The target is a gamma-glutamylcyclotransferase AIG2-like domain-containing protein from Erythrobacteraceae.

Target sequence: MSSEQPATLFFYGVLQDGLGPGGQDWPFLKGLGLGAKASVHGSLFAIPDENGWYPALIPTQARLSSVVQGTIHDASGVDIAAIDAFEGPNYTRQPMPVDGWDGYGETHADTYVWTAELPEGAEVIVSGDFKLWLETTGRKPFSG

Starting minibinder sequence: MTKEEELIAFQAQIYEDLGLLYLKYRKGKDASKTQREFDKVLESYKVFLKEYFPDKYYDIFEN

Predicted complex (target, then binder):
Amino acid sequence: MSSEQPATLFFYGVLQDGLGPGGQDWPFLKGLGLGAKASVHGSLFAIPDENGWYPALIPTQARLSSVVQGTIHDASGVDIAAIDAFEGPNYTRQPMPVDGWDGYGETHADTYVWTAELPEGAEVIVSGDFKLWLETTGRKPFSG
Amino acid sequence: MTKEEELIAFQAQIYEDLGLLYLKYRKGKDASKTQREFDKVLESYKVFLKEYFPDKYYDIFEN
Repeated sequence: MSSEQPATLFFYGVLQDGLGPGGQDWPFLKGLGLGAKASVHGSLFAIPDENGWYPALIPTQARLSSVVQGTIHDASGVDIAAIDAFEGPNYTRQPMPVDGWDGYGETHADTYVWTAELPEGAEVIVSGDFKLWLETTGRKPFSG
Repeated sequence: MTKEEELIAFQAQIYEDLGLLYLKYRKGKDASKTQREFDKVLESYKVFLKEYFPDKYYDIFEN
């Protein structure tokens, strides 16, 4: 493959709008298109870290999992190597079926799914909504 | 505790169990585990939903 540049990315975690340091976007997301609301299916976990909480998506069977809320973006202009480096070795970037906000039908976007063991202290986010989970628990998102 | 809170607590356990099993078996590395572990988790979920949330049971398992 001459380029691993994805056409679209789906974010469900700390890379969503306004969750970067100081409530700003992460600077390495320069070139990312504006996000549109979307969802995927899976089991969503909150992972504790000394620098805050971040989510882990495990793509379990749709009928037996959460509807995981997030945003889909045009990623043709983003520095994908920087995002891959930020996410690190515990995630694998892979296409997932994504449903749009109004149910336009199935599309696919590259999504960072958790492929490592789950650490102790991981908590299930039954709602599938990481931003809401932060608000309701008062916990801080990972800040780097 | 409300019925809805009880459902959410049970779903948290189910989703945790299914997630962990998915990670164990997703690449066919089951040395001693089989579909049986998934069936046990699913049976537990079915029993709970059929008893306490029958409409949700039918939506998920009978549709």

Every structure and binding outcome described here is a computational prediction, not a measurement.

## Candidate 1: I8E

What I8E produces is essentially unaltered predicted binding. In the binder's first helix, Ile8 rests against the target's Val126, and glutamate keeps that contact, probably through the carbon stem of its side chain. The template, meaning the best design so far, remains the starting sequence.

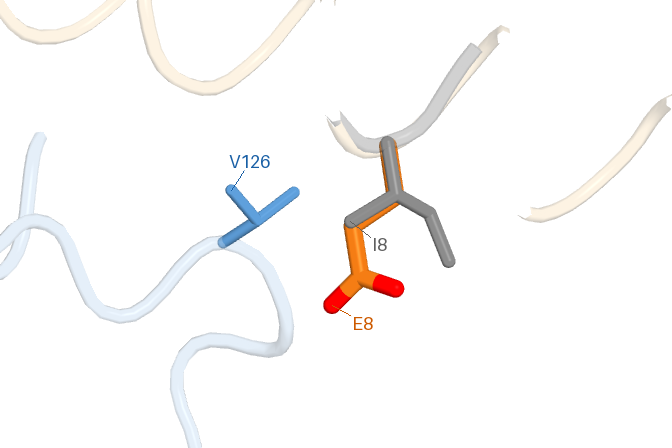
I8E, with the old side chain in gray, the new one in orange and the target's Val126 in blue. Only one of the repeated predictions is pictured each time, with dashes for its possible hydrogen bonds; the description keeps to bonds found in a majority of the models.

## Candidate 2: Q11K

Bearing Q11K, the binder is predicted to bind far less strongly. Its Gln11, in the first helix, only grazes the target's Val126, yet with lysine no reliable complex emerges. So slight a contact does not explain the loss. Glutamine stays.

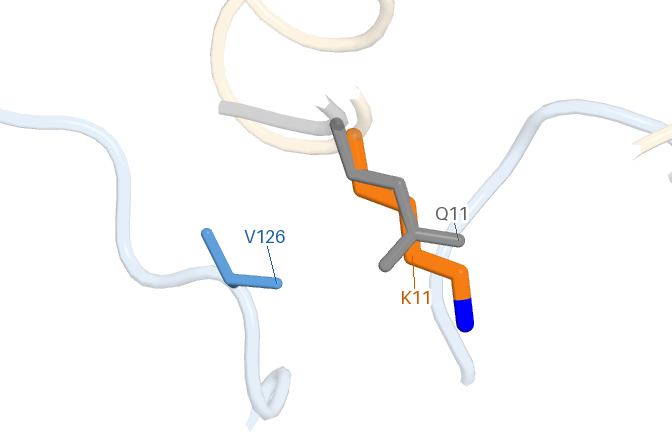
Q11K beside the target's Val126.

## Candidate 3: Y22K

If the binder undergoes Y22K, its complex is expected to form much less readily. Further along the first helix, Tyr22 lies against the target's Ile58, Pro59 and Thr60. Lysine leaves the binder without a dependable placement, perhaps because a flexible, charged chain cannot replace the broad tyrosine side chain. The template is unchanged.

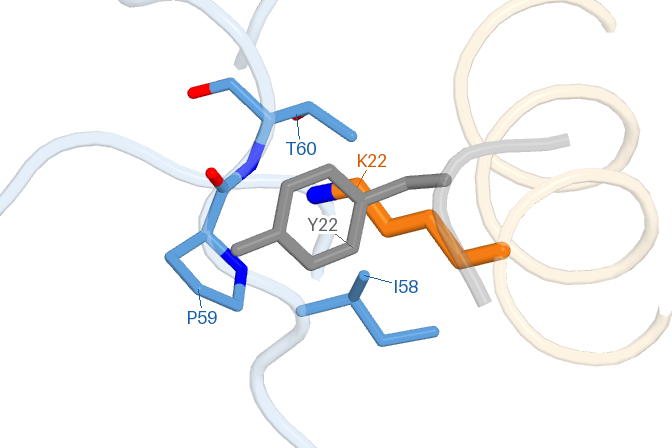
Y22K laid onto the template's pose, with target residues Ile58, Pro59 and Thr60.

## Candidate 4: Y15H

The predicted effect of Y15H on affinity is severely detrimental. The binder's Tyr15, midway along the first helix, makes a backbone hydrogen bond with the target's Ser43 and nestles among its Leu64, Ser65, Val124 and Val126. With histidine the docking becomes uncertain, suggesting that a smaller, more polar ring fills this site poorly. Tyrosine is retained.

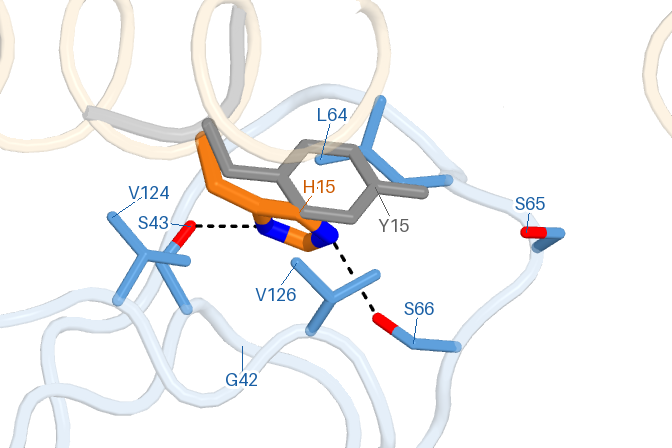
Y15H among target residues including Ser43, Leu64, Ser65, Val124 and Val126.

## Candidate 5: Q11R

With Q11R in place, the binder is predicted to fall far short of the template. As with lysine, a marginal contact with the target's Val126 gives way to an unresolved interface. Both replacements are long and positive, so either property may be unwelcome here. The mutation is dropped.

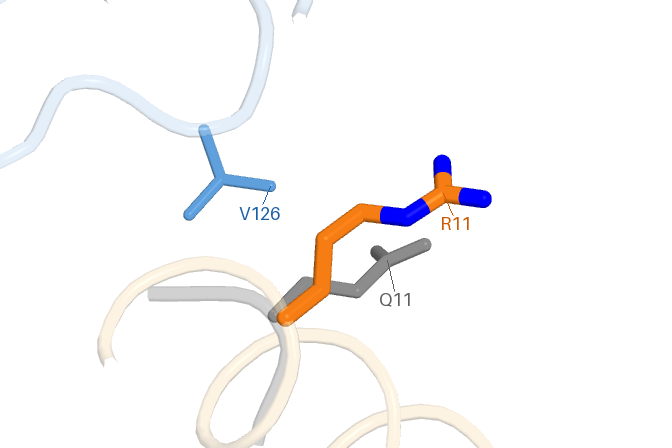
Q11R overlaid on the template's pose, near the target's Val126.

## Candidate 6: G19L

Following G19L, the binder is expected to bind much less tightly. Its Gly19, in the first helix, just brushes the target's Ser43, Ile58 and Thr60. Leucine yields no convincing complex, plausibly because the helix passes too close to the target to fit a large side chain. Glycine stays.

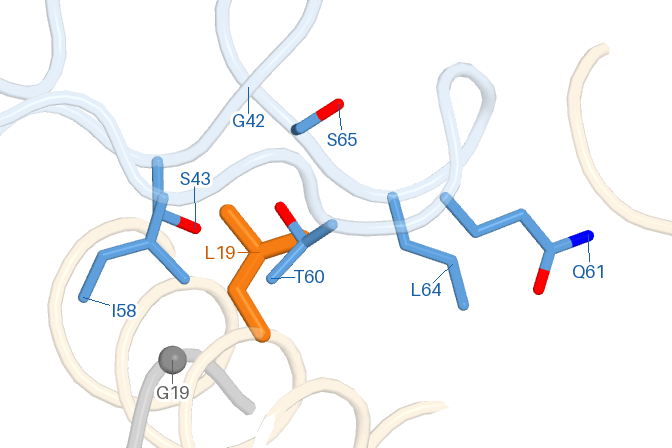
G19L laid onto the template's pose, with target residues including Ser43, Ile58 and Thr60.

## Candidate 7: Y22F

Y22F produces far weaker predicted binding. Phenylalanine keeps the ring that meets the target's Ile58, Pro59 and Thr60, yet the binder no longer settles reliably. The hydroxyl therefore seems important, although the binder's Tyr22 shows no hydrogen bond to the target that would explain why. The template stands.

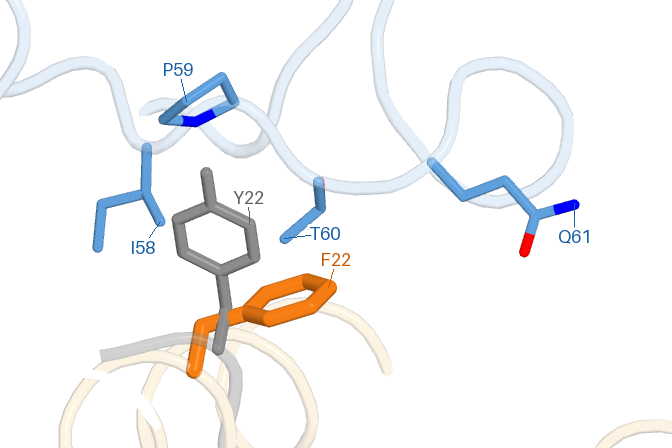
Y22F overlaid on the template's pose, beside target residues Ile58, Pro59, Thr60 and Gln61.

## Candidate 8: A12L

Carrying A12L, the binder is modelled as binding far less strongly. Its Ala12, in the first helix, sets a methyl group against the target's Val124. Leucine gives no trustworthy arrangement, which suggests that extra hydrophobic bulk crowds an already close contact. Alanine is kept.

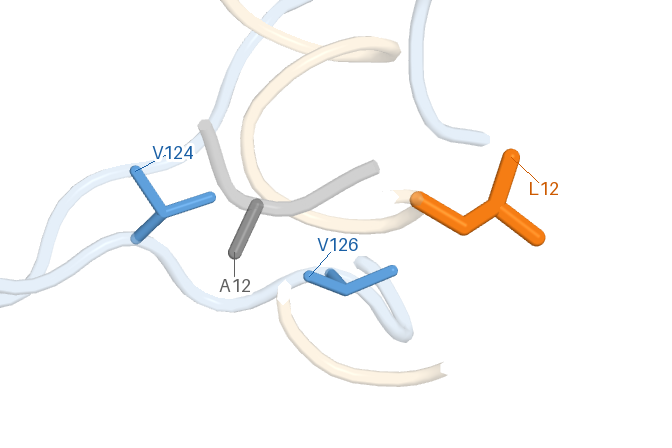
A12L laid onto the template's pose, facing the target's Val124 and Val126.

## Candidate 9: A12K

If the binder takes on A12K, the complex is predicted to form far less readily. Alanine's contact with the target's Val124 is replaced by no clear binding mode. Lysine brings both length and charge to a nonpolar spot, and either could be responsible. The mutation is discarded.

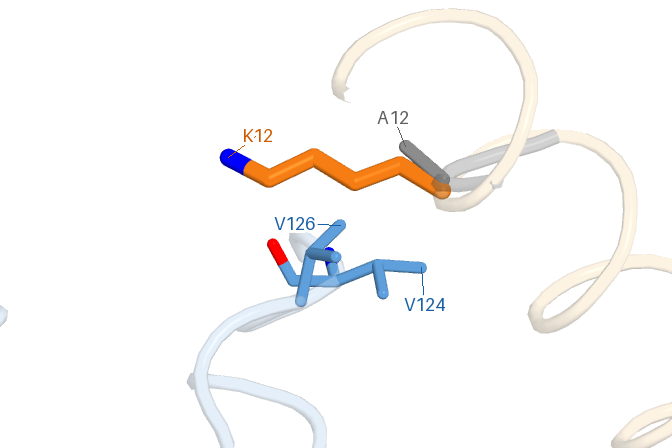
A12K overlaid on the template's pose, with the target's Val124 and Val126.

## Candidate 10: Y15W

The computed effect of Y15W on affinity is strongly detrimental. Where tyrosine bonds with the target's Ser43 and fits among its Leu64, Ser65, Val124 and Val126, tryptophan leaves the binder's position in doubt. Since histidine also fares badly, the site appears to select for ring size and shape. Tyrosine stays.

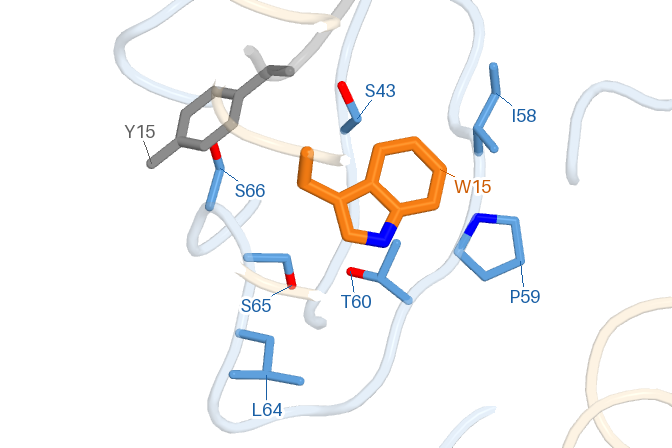
Y15W with target residues including Ser43, Ile58, Thr60, Leu64 and Ser65.

## Candidate 11: A12S

With A12S in place, the binder is predicted to underperform the template. Alanine sits firmly against the target's Val124, whereas serine only skims Val124 and Val126. The binder's Tyr15 also loses its backbone hydrogen bond with target Ser43, and binder Glu16 parts from target Val124. Even a small polar group seems to loosen the neighbouring interface, so alanine remains.

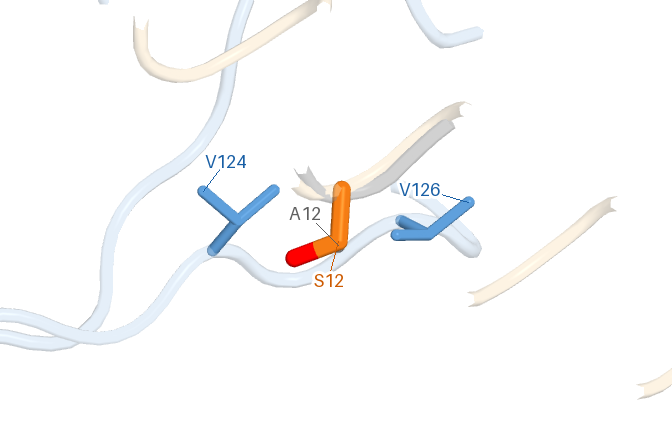
A12S next to the target's Val124 and Val126.

## Candidate 12: L23H

Following L23H, the binder is expected to hold the target far less tightly. Its Leu23, in the first helix, makes hydrophobic contact with the target's Ile58 and Leu118. Histidine produces no credible docking, probably because a flat, polar ring suits these aliphatic partners poorly. Leucine is retained.

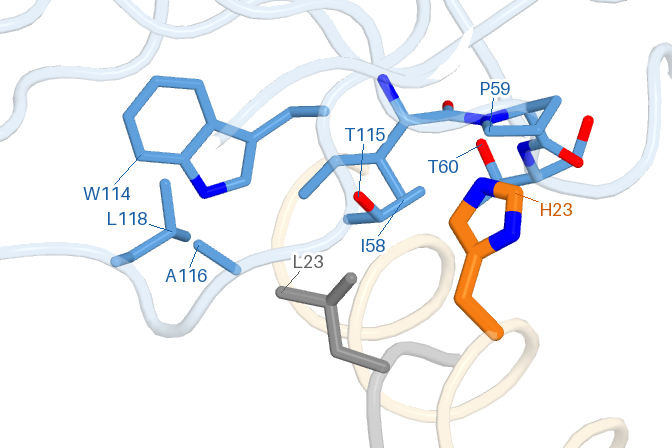
L23H laid onto the template's pose, with target residues including Ile58, Trp114, Thr115 and Leu118.

## Candidate 13: G19R

What G19R produces is much weaker predicted binding. Glycine's faint contact with the target's Ser43, Ile58 and Thr60 gives way to an ill-defined complex. Arginine and leucine differ in chemistry but are both bulky, which points to a lack of room. The template is unchanged.

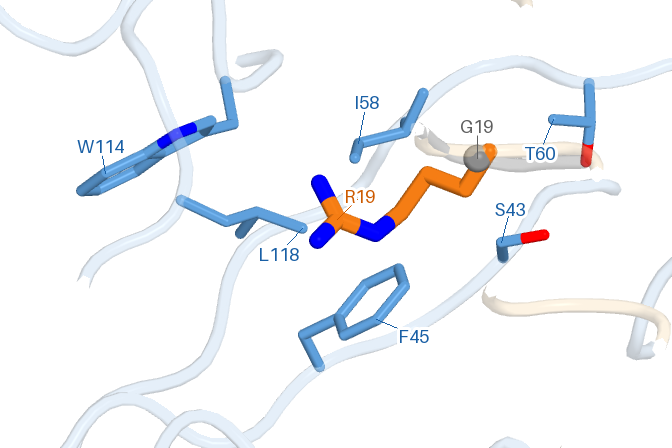
G19R overlaid on the template's pose, with target residues including Ser43, Phe45, Ile58 and Thr60.

## Candidate 14: A12E

Bearing A12E, the binder is predicted to bind much less strongly. With glutamate replacing the methyl group that meets the target's Val124, no dependable interface forms. Taken together, the replacements suggest that binder position 12 must be both small and nonpolar. Alanine stays.

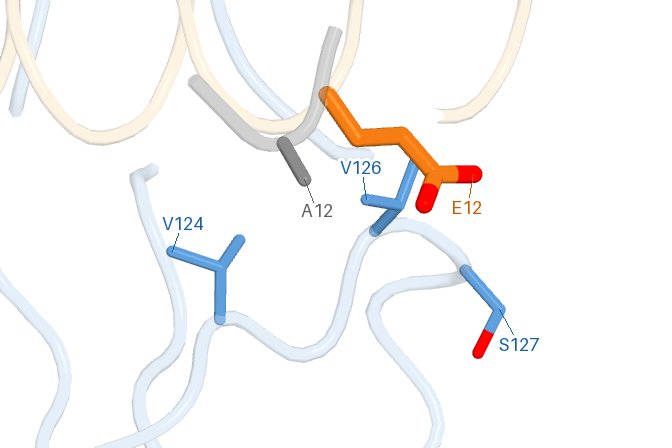
A12E laid onto the template's pose, near target residues Val124, Val126 and Ser127.

## Candidate 15: E16L

If the binder undergoes E16L, its complex is expected to form more readily. In the first helix, Glu16 leans on the target's Phe45 and Val124, while leucine keeps only Phe45. Binder Leu23 also loses touch with target Leu118. The gain may come from giving an aromatic ring a hydrophobic neighbour in place of a charge that prefers water. This candidate becomes the template.

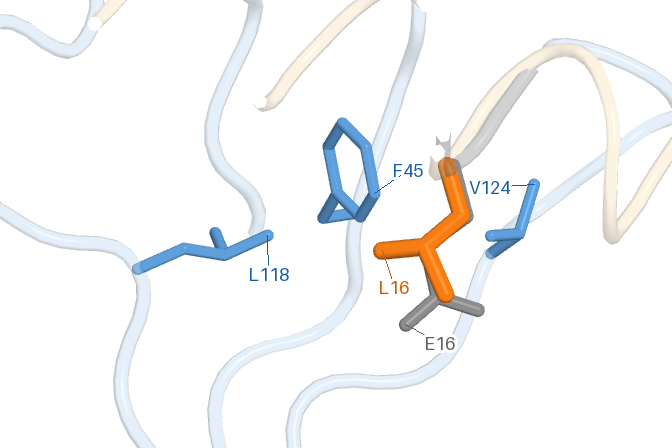
E16L with the target's Phe45, Leu118 and Val124.

## Candidate 16: I8E

On the template carrying E16L, the predicted effect of I8E on affinity is beneficial. Glutamate again preserves isoleucine's contact with the target's Val126. Elsewhere, binder Tyr15 and Tyr45 separate from target Leu64, and binder Ile60 loses its backbone hydrogen bond with target Arg63. These losses do not explain the gain, but the result shows that a neutral mutation can help once the background changes. I8E joins the template.

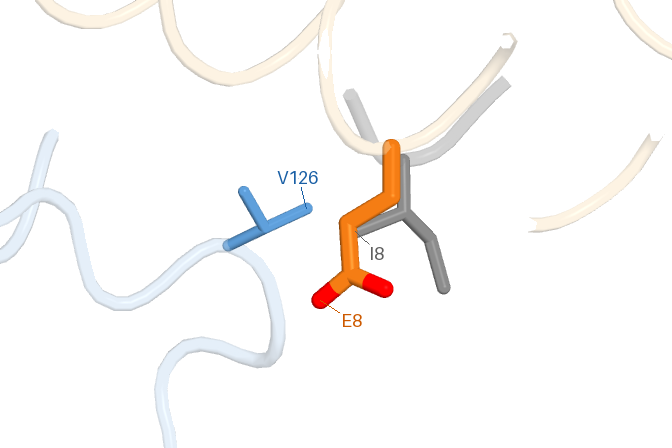
I8E beside the target's Val126.

## Candidate 17: Y15F

With Y15F in place, the binder is modelled as underperforming the template. Phenylalanine still meets the target's Ser65, Val124 and Val126 and regains Leu64, but the backbone hydrogen bond with target Ser43 disappears. Binder Tyr45 returns to target Leu64, and binder Ile60 recovers its bond with target Arg63. The restored contacts apparently cannot offset losing the hydroxyl and the Ser43 bond, so tyrosine stays.

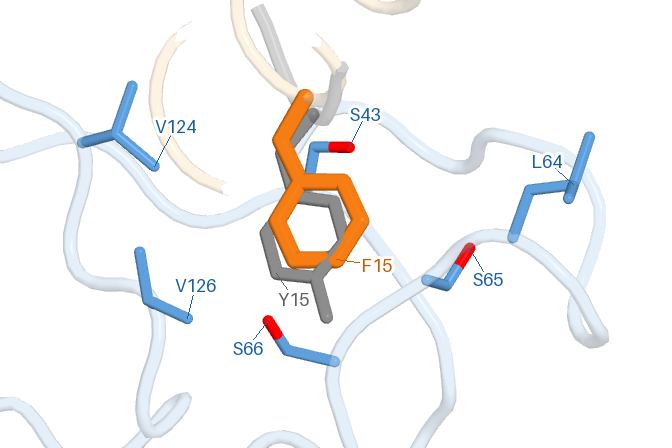
Y15F among target residues Ser43, Leu64, Ser65, Ser66, Val124 and Val126.

## Candidate 18: L18E

Following L18E, the binder is predicted to bind more tightly. Its Leu18, in the first helix, touches the target's Leu64. Glutamate keeps that contact, reaches target Thr60 and hydrogen bonds to target Gln61. Binder Ile14 and Tyr15 also close onto Leu64, while binder Leu20 leaves target Leu118. Glutamate probably suits this mixed surface by pairing a nonpolar stem with a polar tip. L18E is carried forward.

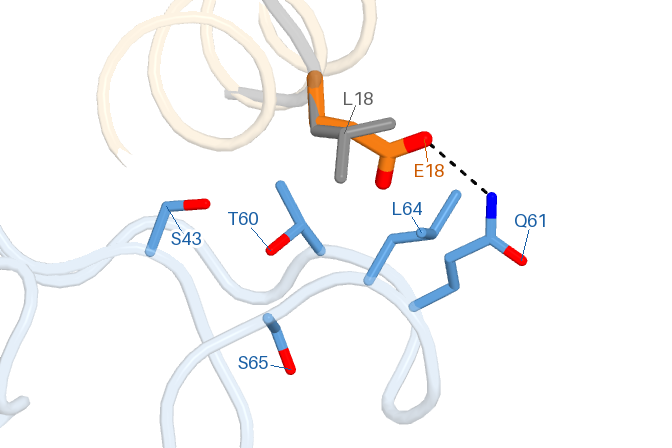
L18E with target residues Ser43, Thr60, Gln61, Leu64 and Ser65.

## Candidate 19: E37K

E37K leaves predicted binding about the same. Position 37 lies in the binder's second helix, where neither glutamate nor lysine makes lasting contact with the target, which probably explains why reversing the charge matters so little. The template keeps glutamate.

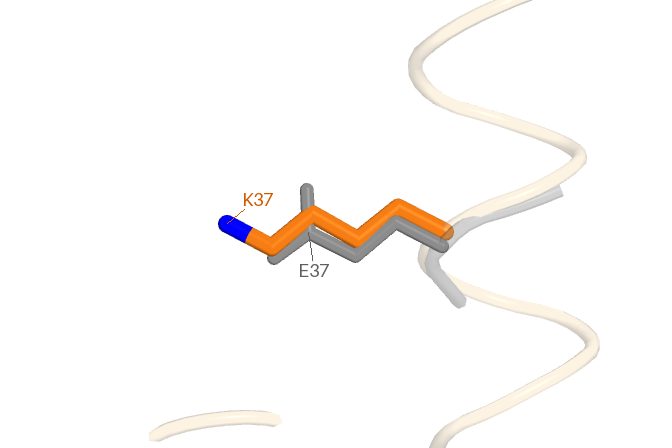
E37K, with no target residue near enough to be drawn.

## The resulting design

The best design combines I8E, E16L and L18E. It is predicted to bind far better than the starting design, with a confidently modelled interface.

Final sequence: MTKEEELEAFQAQIYLDEGLLYLKYRKGKDASKTQREFDKVLESYKVFLKEYFPDKYYDIFEN

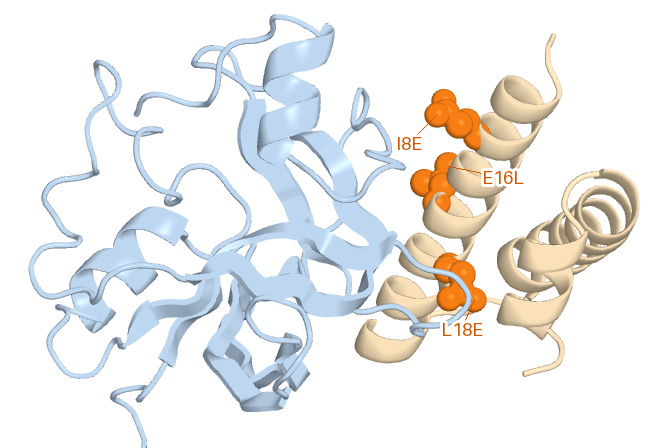
The whole final complex, with the target in pale blue, the binder in pale orange and the side chains from I8E, E16L and L18E as orange spheres.

The predictions favor a binder that engages this target mainly through its first helix, supported by its Leu42 and Phe61 against target Leu64 and its Ile60 against target Arg63. They favor tyrosine at binder positions 15 and 22, the former bonding with target Ser43 and the latter covering target Ile58 and Pro59. Leucine suits position 16, facing target Phe45, and position 23, facing target Ile58. Glutamate suits position 18, within reach of target Gln61, and position 8 once the binder has Leu16.

Where space appears tight, the predictions favor keeping the binder's Ala12 and Gly19. They argue against bulk at either position, polarity at 12, lysine or arginine at 11, histidine at 23, and replacing tyrosine at 15 or 22, even with phenylalanine.